Side-chain substitutions in a minibinder against an Actinomyces carbohydrate-binding module

The target was an Actinomyces protein containing a putative carbohydrate-binding module of glycosyl hydrolase family 98, and the sequence used may represent a single domain. Its binding site consisted mostly of loops.

Target sequence: MTPSAPPAEGGSLTNTQGRDLTRADLFNPPFILKEDLYNVATTSKKKGIGARLRDSDGVEAELRLENRFHKLTFNAGQDNNSASSDLTLRVEVYKDGKSDQFVDIPFNEIKPLEIDVTKVNALKIDLIPLNRDGFKYNGSSSLTAVMFDMRLE

Starting binder, 90 residues: SIMEPFIEAEMEKLIAYLEAALADPAVSEAKKAKLRILYAEAKELIEDFRENMESEEFKGSSGAQQKKVYGQFMKVVRSTQEAIREVLAQ

Modelled complex:
Amino acid sequence: MTPSAPPAEGGSLTNTQGRDLTRADLFNPPFILKEDLYNVATTSKKKGIGARLRDSDGVEAELRLENRFHKLTFNAGQDNNSASSDLTLRVEVYKDGKSDQFVDIPFNEIKPLEIDVTKVNALKIDLIPLNRDGFKYNGSSSLTAVMFDMRLE
Amino acid sequence: SIMEPFIEAEMEKLIAYLEAALADPAVSEAKKAKLRILYAEAKELIEDFRENMESEEFKGSSGAQQKKVYGQFMKVVRSTQEAIREVLAQ
């Protein structure tokens, strides 16, 4: 990219073999998605991508895969320093705008996701706080959602 | 853009309101514990905003992308305002 071109919006997936994805690999990530060291369940100082979330509007991460990959894997959970321990984190995956799968993750749990991304152009991951019973949450507390060990193959 | 000083002013109001509530002896210690969390979050938010506005990523982005970023920050401001009101109404 030359200095005179419009800045890339991010998310150019280069040299992804054999490494964890970072925030820089996301397409136009929202500012609340932050790369940091997180403590999730029994893990500590785990490098990941996280967001502090207060309502079920949540946040979305996007990967522009451009049909170049066949599998995405990552772990997800809630940071141990989340203000609430009573919220559920929903991680919902969309392939090219179509709902693929979701998992619900209580505090103190880590759940892996494995997503077949063969022929997928754009992948979206929604991180959504829900109340303990899985209903919409709009309260005074929060959770910090974390994705880590993200790999593309 | 007129949005940057407006958004920063809204964040400063949030912080000032939290400081006043934390100093108010009529507010219970249970409420203050929750408000201290919101105060730390508001302080982080204004720092994040200032850093984002100075970043080359933001400055080099399109007008449409900049408007999206402004909206993201204002959404968090409004969410934090509502969280404060909810704590105080308990």

At the start, the target's Phe31 sat among binder residues Leu45, Gln72, Phe73 and Val76. Acidic side chains on the binder's second helix paired with target Lys34, Arg52 and Arg54, while its fourth helix reached target Asp55, Asp57, Gly139 and Ser140. All structures and binding effects here were predicted, so experiments might show something different. Each candidate was made from, and compared with, the best design up to that point, called the parent.

The first candidate carried Glu82Asn, at a fourth-helix position where glutamate had no lasting contact with the target. The substitution gave tighter predicted binding and was carried forward. Asn82 only grazed target Asn138, while target Arg54 gained packing from binder Ala83 and lost its hydrogen bond with binder Thr80. The benefit may have come from this local adjustment or from removing a negative charge.

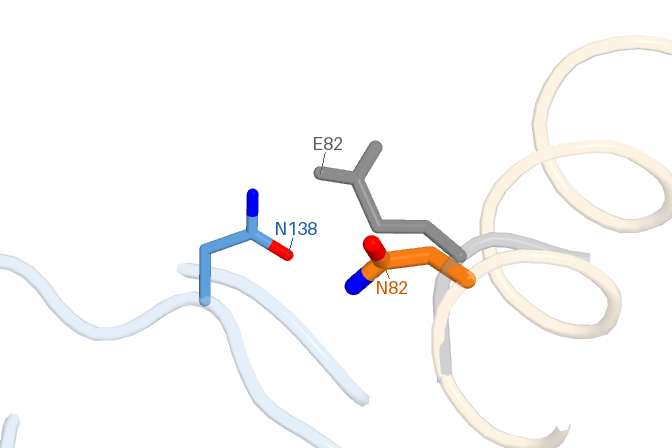
Glu82Asn beside target Asn138, with the old side chain in gray, the new one in orange and target residues in blue. The close-ups each come from a single predicted structure, whose polar contacts are dashed; the description keeps to bonds found in a majority of the models.

Ala83Gly removed the methyl group that rested against target Arg54 and Ser140. Predicted affinity sank below the parent's, and alanine stayed. Glycine only brushed target Gly139 and Ser140, and binder Glu41 traded its salt bridge with target Arg52 for a hydrogen bond to target Ser142. Lost packing and glycine's tendency to loosen helices were both plausible causes.

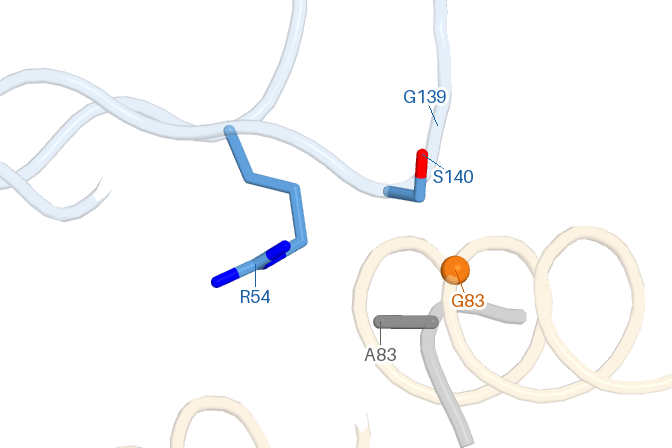
Ala83Gly with target Arg54, Gly139 and Ser140.

Phe6Leu changed a first-helix residue that had no steady hold on the target. Set against the parent, its computed affinity came out behind, and it was dropped. Leucine did not engage the target either. Binder Ala83 drew away from target Arg54, but the contacts offered no clear explanation, and the smaller side chain may have supported the binder's own fold less well.

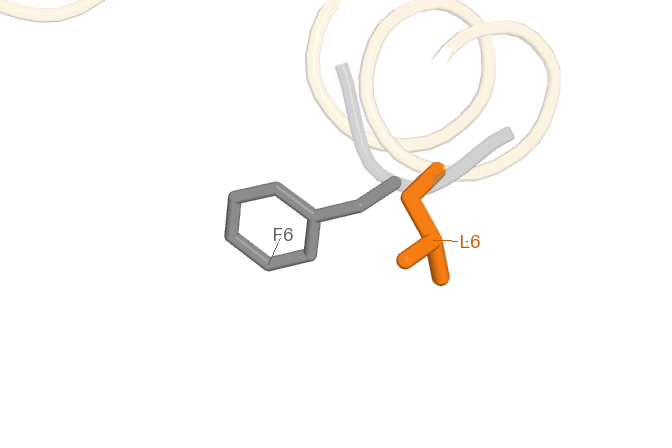
Phe6Leu, with no target residue near enough to draw.

Ala83Glu put a long, acidic side chain where alanine had met target Arg54 and Ser140. With it in place, the binder was predicted to underperform the parent by a wide margin, so alanine again stayed. No reliable bound arrangement emerged. Although a nearby arginine could in principle pair with glutamate, there was probably too little room.

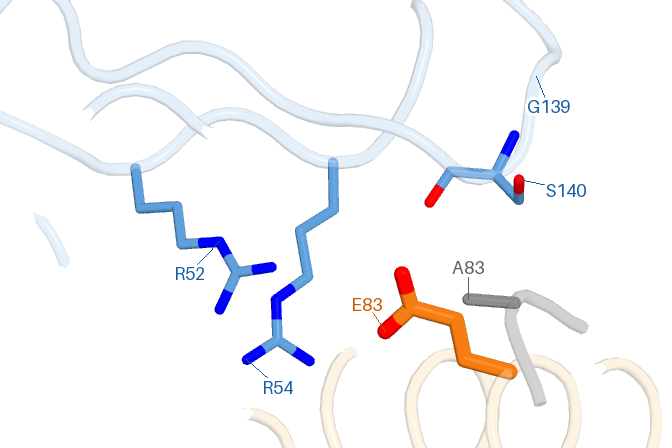
Ala83Glu with target Arg52, Arg54, Gly139 and Ser140.

Glu41Tyr replaced the second-helix glutamate that lay against target Arg52 and formed salt bridges with both it and target Arg54. Modelled binding became far looser, and the candidate was set aside. The binder could not be placed with confidence, possibly because a bulky, neutral ring was a poor replacement for a carboxylate beside these arginines.

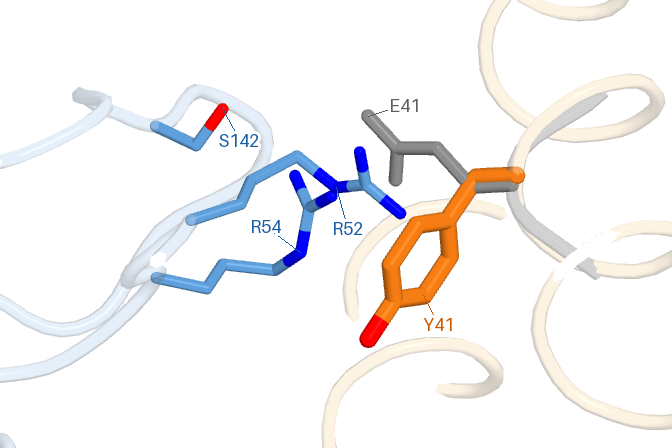
Glu41Tyr laid onto the parent's pose, with target Arg52, Arg54 and Ser142.

Leu38Asp/Glu86Met altered a second-helix leucine that skimmed target Arg54 and a fourth-helix glutamate that lay over target Gly139 and Ser140, hydrogen bonding to the latter's backbone. Predicted affinity fell far below the parent's, and neither substitution was kept. With no dependable complex to inspect, the loss could not be assigned to either, although aspartate is generally unfavorable within a helix.

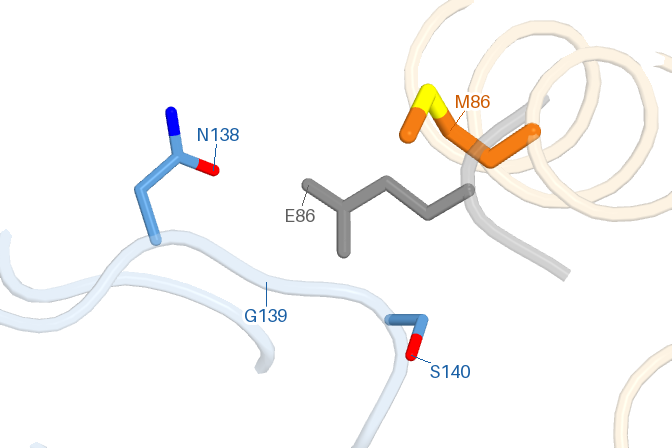
Glu86Met with target Asn138, Gly139 and Ser140.

Glu86His changed only that glutamate over target Gly139 and Ser140. Computed affinity came out about even, and the parent was retained. Histidine preserved the packing and hydrogen bonded to the backbone of target Asn138 instead of Ser140, while binder Ala83 lost touch with target Arg54. This loop apparently did not need an acidic partner.

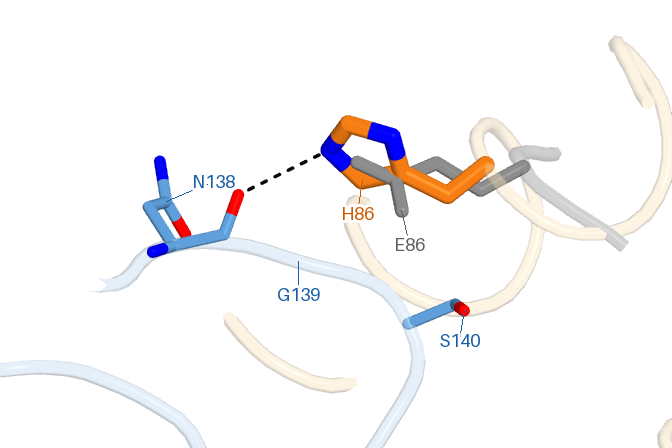
Glu86His with target Asn138, Gly139 and Ser140.

Glu44Tyr/Val76Met replaced a glutamate paired with target Arg52 and a valine seated against target Phe31. This binder was predicted to do far worse than the parent and was discarded. Its position on the target was uncertain. A missing salt bridge or crowding around the phenylalanine could each have been responsible, but neither substitution was tested alone.

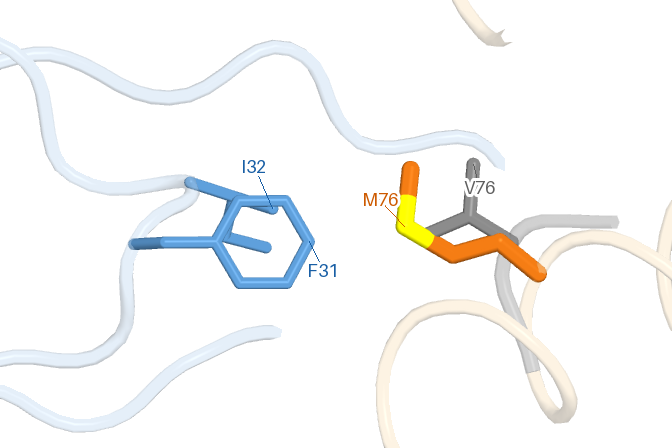
Val76Met with target Phe31 and Ile32.

Gln65Arg lengthened a side chain, early in the fourth helix, that had only just reached target Asn28. Predicted binding tightened, and this candidate became the parent. Arginine lay against target Asn28 and hydrogen bonded to the backbone there and at Pro29. Its reach and its hydrogen-donating guanidinium group probably suited the loop's exposed carbonyls.

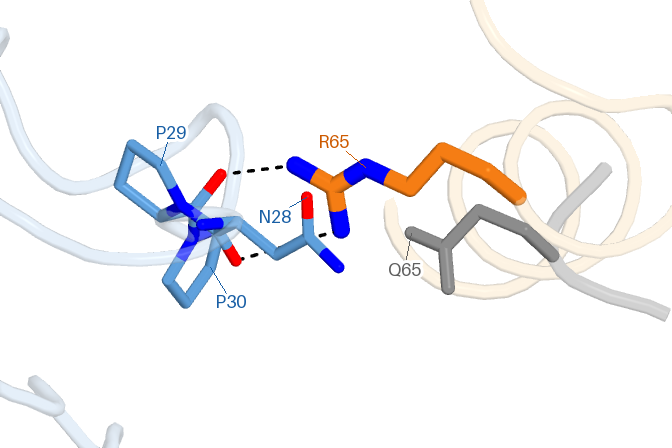
Gln65Arg with target Asn28, Pro29 and Pro30.

Gln72Met exchanged a glutamine that nestled against target Pro30 and Phe31 and hydrogen bonded to the Phe31 backbone. Expected affinity dropped far below the parent's, so glutamine stayed. No trustworthy bound structure was obtained. Methionine is similar in size but has no amide, which suggested that the backbone hydrogen bond helped position the binder.

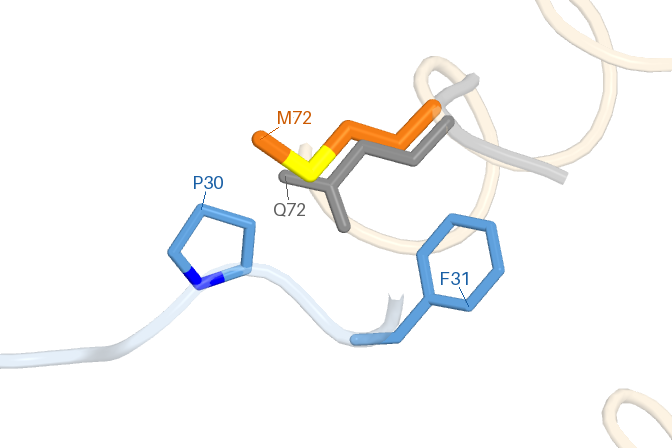
Gln72Met with target Pro30 and Phe31.

Lys68Glu reversed the charge of a fourth-helix residue with no persistent target contact. Its computed affinity came out ahead of the parent's, and the substitution was kept. Glutamate also lacked a steady partner on the target, so the contacts did not explain the gain. A better charge balance along this lysine-rich part of the helix was one possibility.

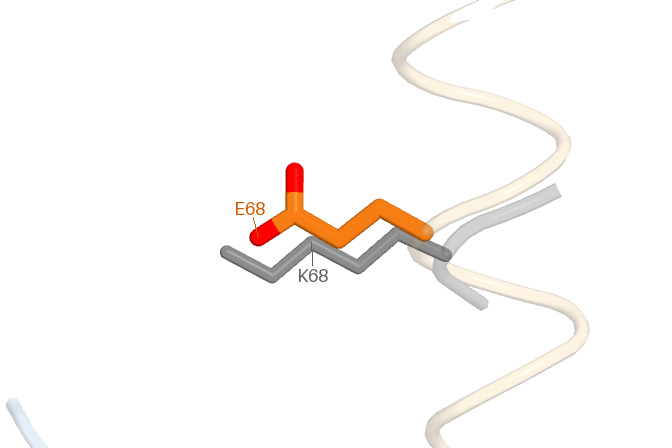
Lys68Glu, with no target residue close enough to show.

Lys75His/Glu86Ile replaced a lysine that lay against target Asp57 in a salt bridge, together with the glutamate over target Gly139 and Ser140. The binder outperformed the parent in the prediction, and both substitutions went forward. His75 stayed against target Asp57 and hydrogen bonded to target Asp55, while Ile86 kept the loop packing without the backbone hydrogen bond. Target Arg54 regained its hydrogen bond with binder Thr80 and lost its packing with binder Ala83. Either new side chain may have fitted better, but their contributions were not separated.

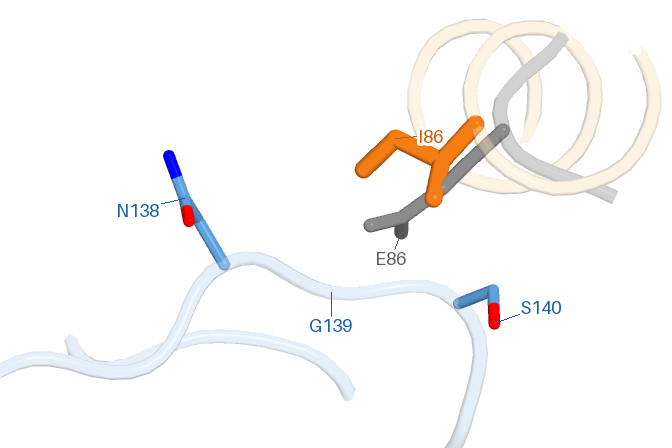
Glu86Ile with target Asn138, Gly139 and Ser140.

Glu41Gln neutralized the glutamate bridging target Arg52 and Arg54 while nearly preserving its shape. Predicted binding became much looser, and glutamate was retained. Glutamine still leaned on target Arg52 and hydrogen bonded to target Arg54, but the salt bridges disappeared, as did the bond from binder Thr80 to Arg54. Together with the tyrosine result, this pointed to a need for negative charge at position 41.

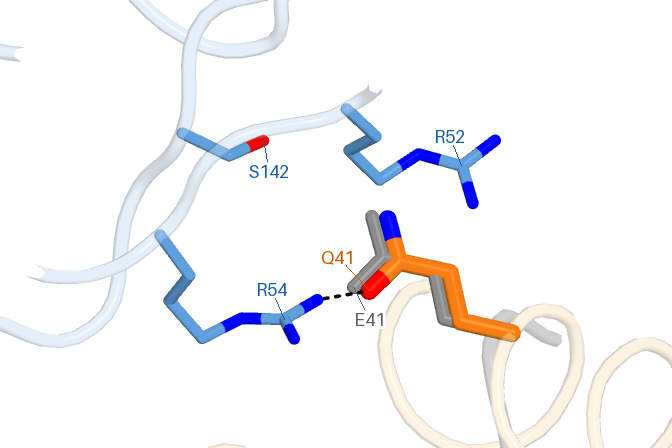
Glu41Gln with target Arg52, Arg54 and Ser142.

Ser61Lys changed a binder loop residue that had no regular contact with the target. Modelled affinity rose above the parent's, and lysine was adopted. Both Lys61 and binder Glu68 now hydrogen bonded to target Asn28. Binder Arg65 gained a salt bridge with target Glu9 while giving up its bond to the backbone of target Pro29. The gain probably reflected this wider polar network.

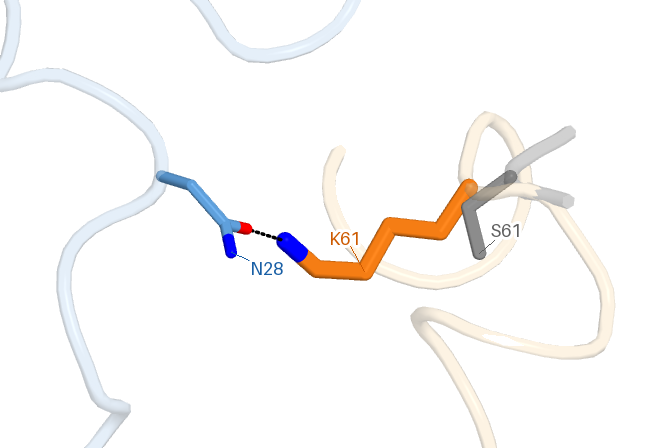
Ser61Lys with target Asn28.

Arg65Ala/Phe73Tyr shortened the arginine that engaged target Glu9 and Asn28 and added a hydroxyl to a ring resting on target Phe31. Predicted affinity came out behind the parent's, and the pair was dropped. Tyr73 still met target Phe31, but Ala65 had no stable contact, and binder Glu68 lost its bond to target Asn28. Losing arginine seemed the likelier cause, though a cost from tyrosine could not be excluded.

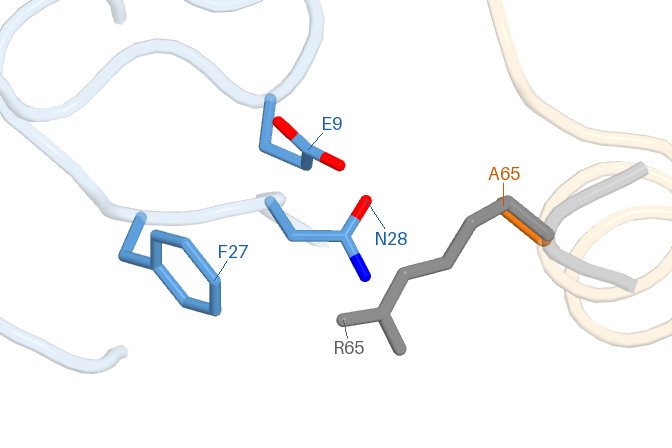
Arg65Ala with target Glu9, Phe27 and Asn28.

Ile86Gln put a polar side chain where isoleucine covered target Gly139 and Ser140. The binder roughly matched the parent in computed affinity, so isoleucine stayed. Glutamine lay against target Gly139, and both it and binder Asn82 hydrogen bonded to the backbone of target Asn138. Elsewhere, binder Arg65 came close to the like-charged target Arg64. The new bonds may have been offset by reduced packing or by that repulsion.

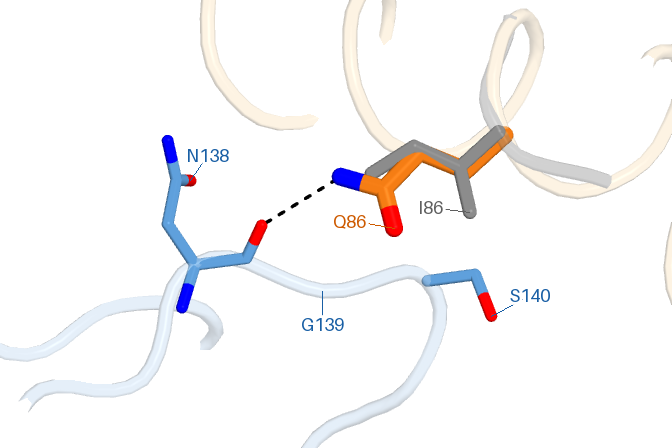
Ile86Gln with target Asn138, Gly139 and Ser140.

The best design overall carried Ser61Lys/Gln65Arg/Lys68Glu/Lys75His/Glu82Asn/Glu86Ile. It was predicted to bind far better than the starting design, with a confidently modelled interface.

Final binder: SIMEPFIEAEMEKLIAYLEAALADPAVSEAKKAKLRILYAEAKELIEDFRENMESEEFKGKSGARQKEVYGQFMHVVRSTQNAIRIVLAQ

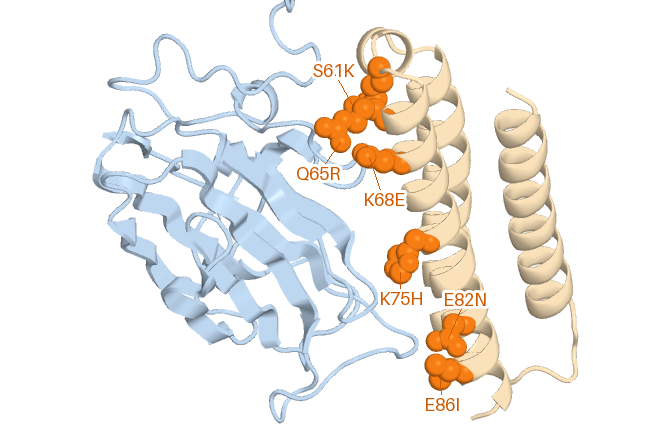
The whole final complex, with the target in pale blue, the binder in pale orange and side chains that differ from the start as orange spheres.

The predictions favored a binder that presented acidic side chains to the target's basic patch. Glu41 against target Arg52 and Arg54 had the clearest support, accompanied by Glu44 against target Arg52 and Asp48 against target Lys34. Binder Glu57 also paired with target Arg23, though it was never varied. Around target Phe31, the favored design kept hydrophobic Leu45, Phe73 and Val76, plus a glutamine at 72 that could both pack and bond to the backbone.

Near target Asn28 and Glu9, the predictions favored long, basic side chains at binder positions 61 and 65, with glutamate at 68. Farther along the fourth helix, they favored asparagine at 82 and alanine at 83, as well as histidine at 75 in combination with isoleucine at 86. Position 86 tolerated several kinds of side chain. The predictions argued against neutralizing Glu41, removing the amide of Gln72, replacing Ala83 with glycine or glutamate, and shrinking Phe6. Leu38Asp/Glu86Met, Glu44Tyr/Val76Met and Arg65Ala/Phe73Tyr were also disfavored, although each was tested only as a pair.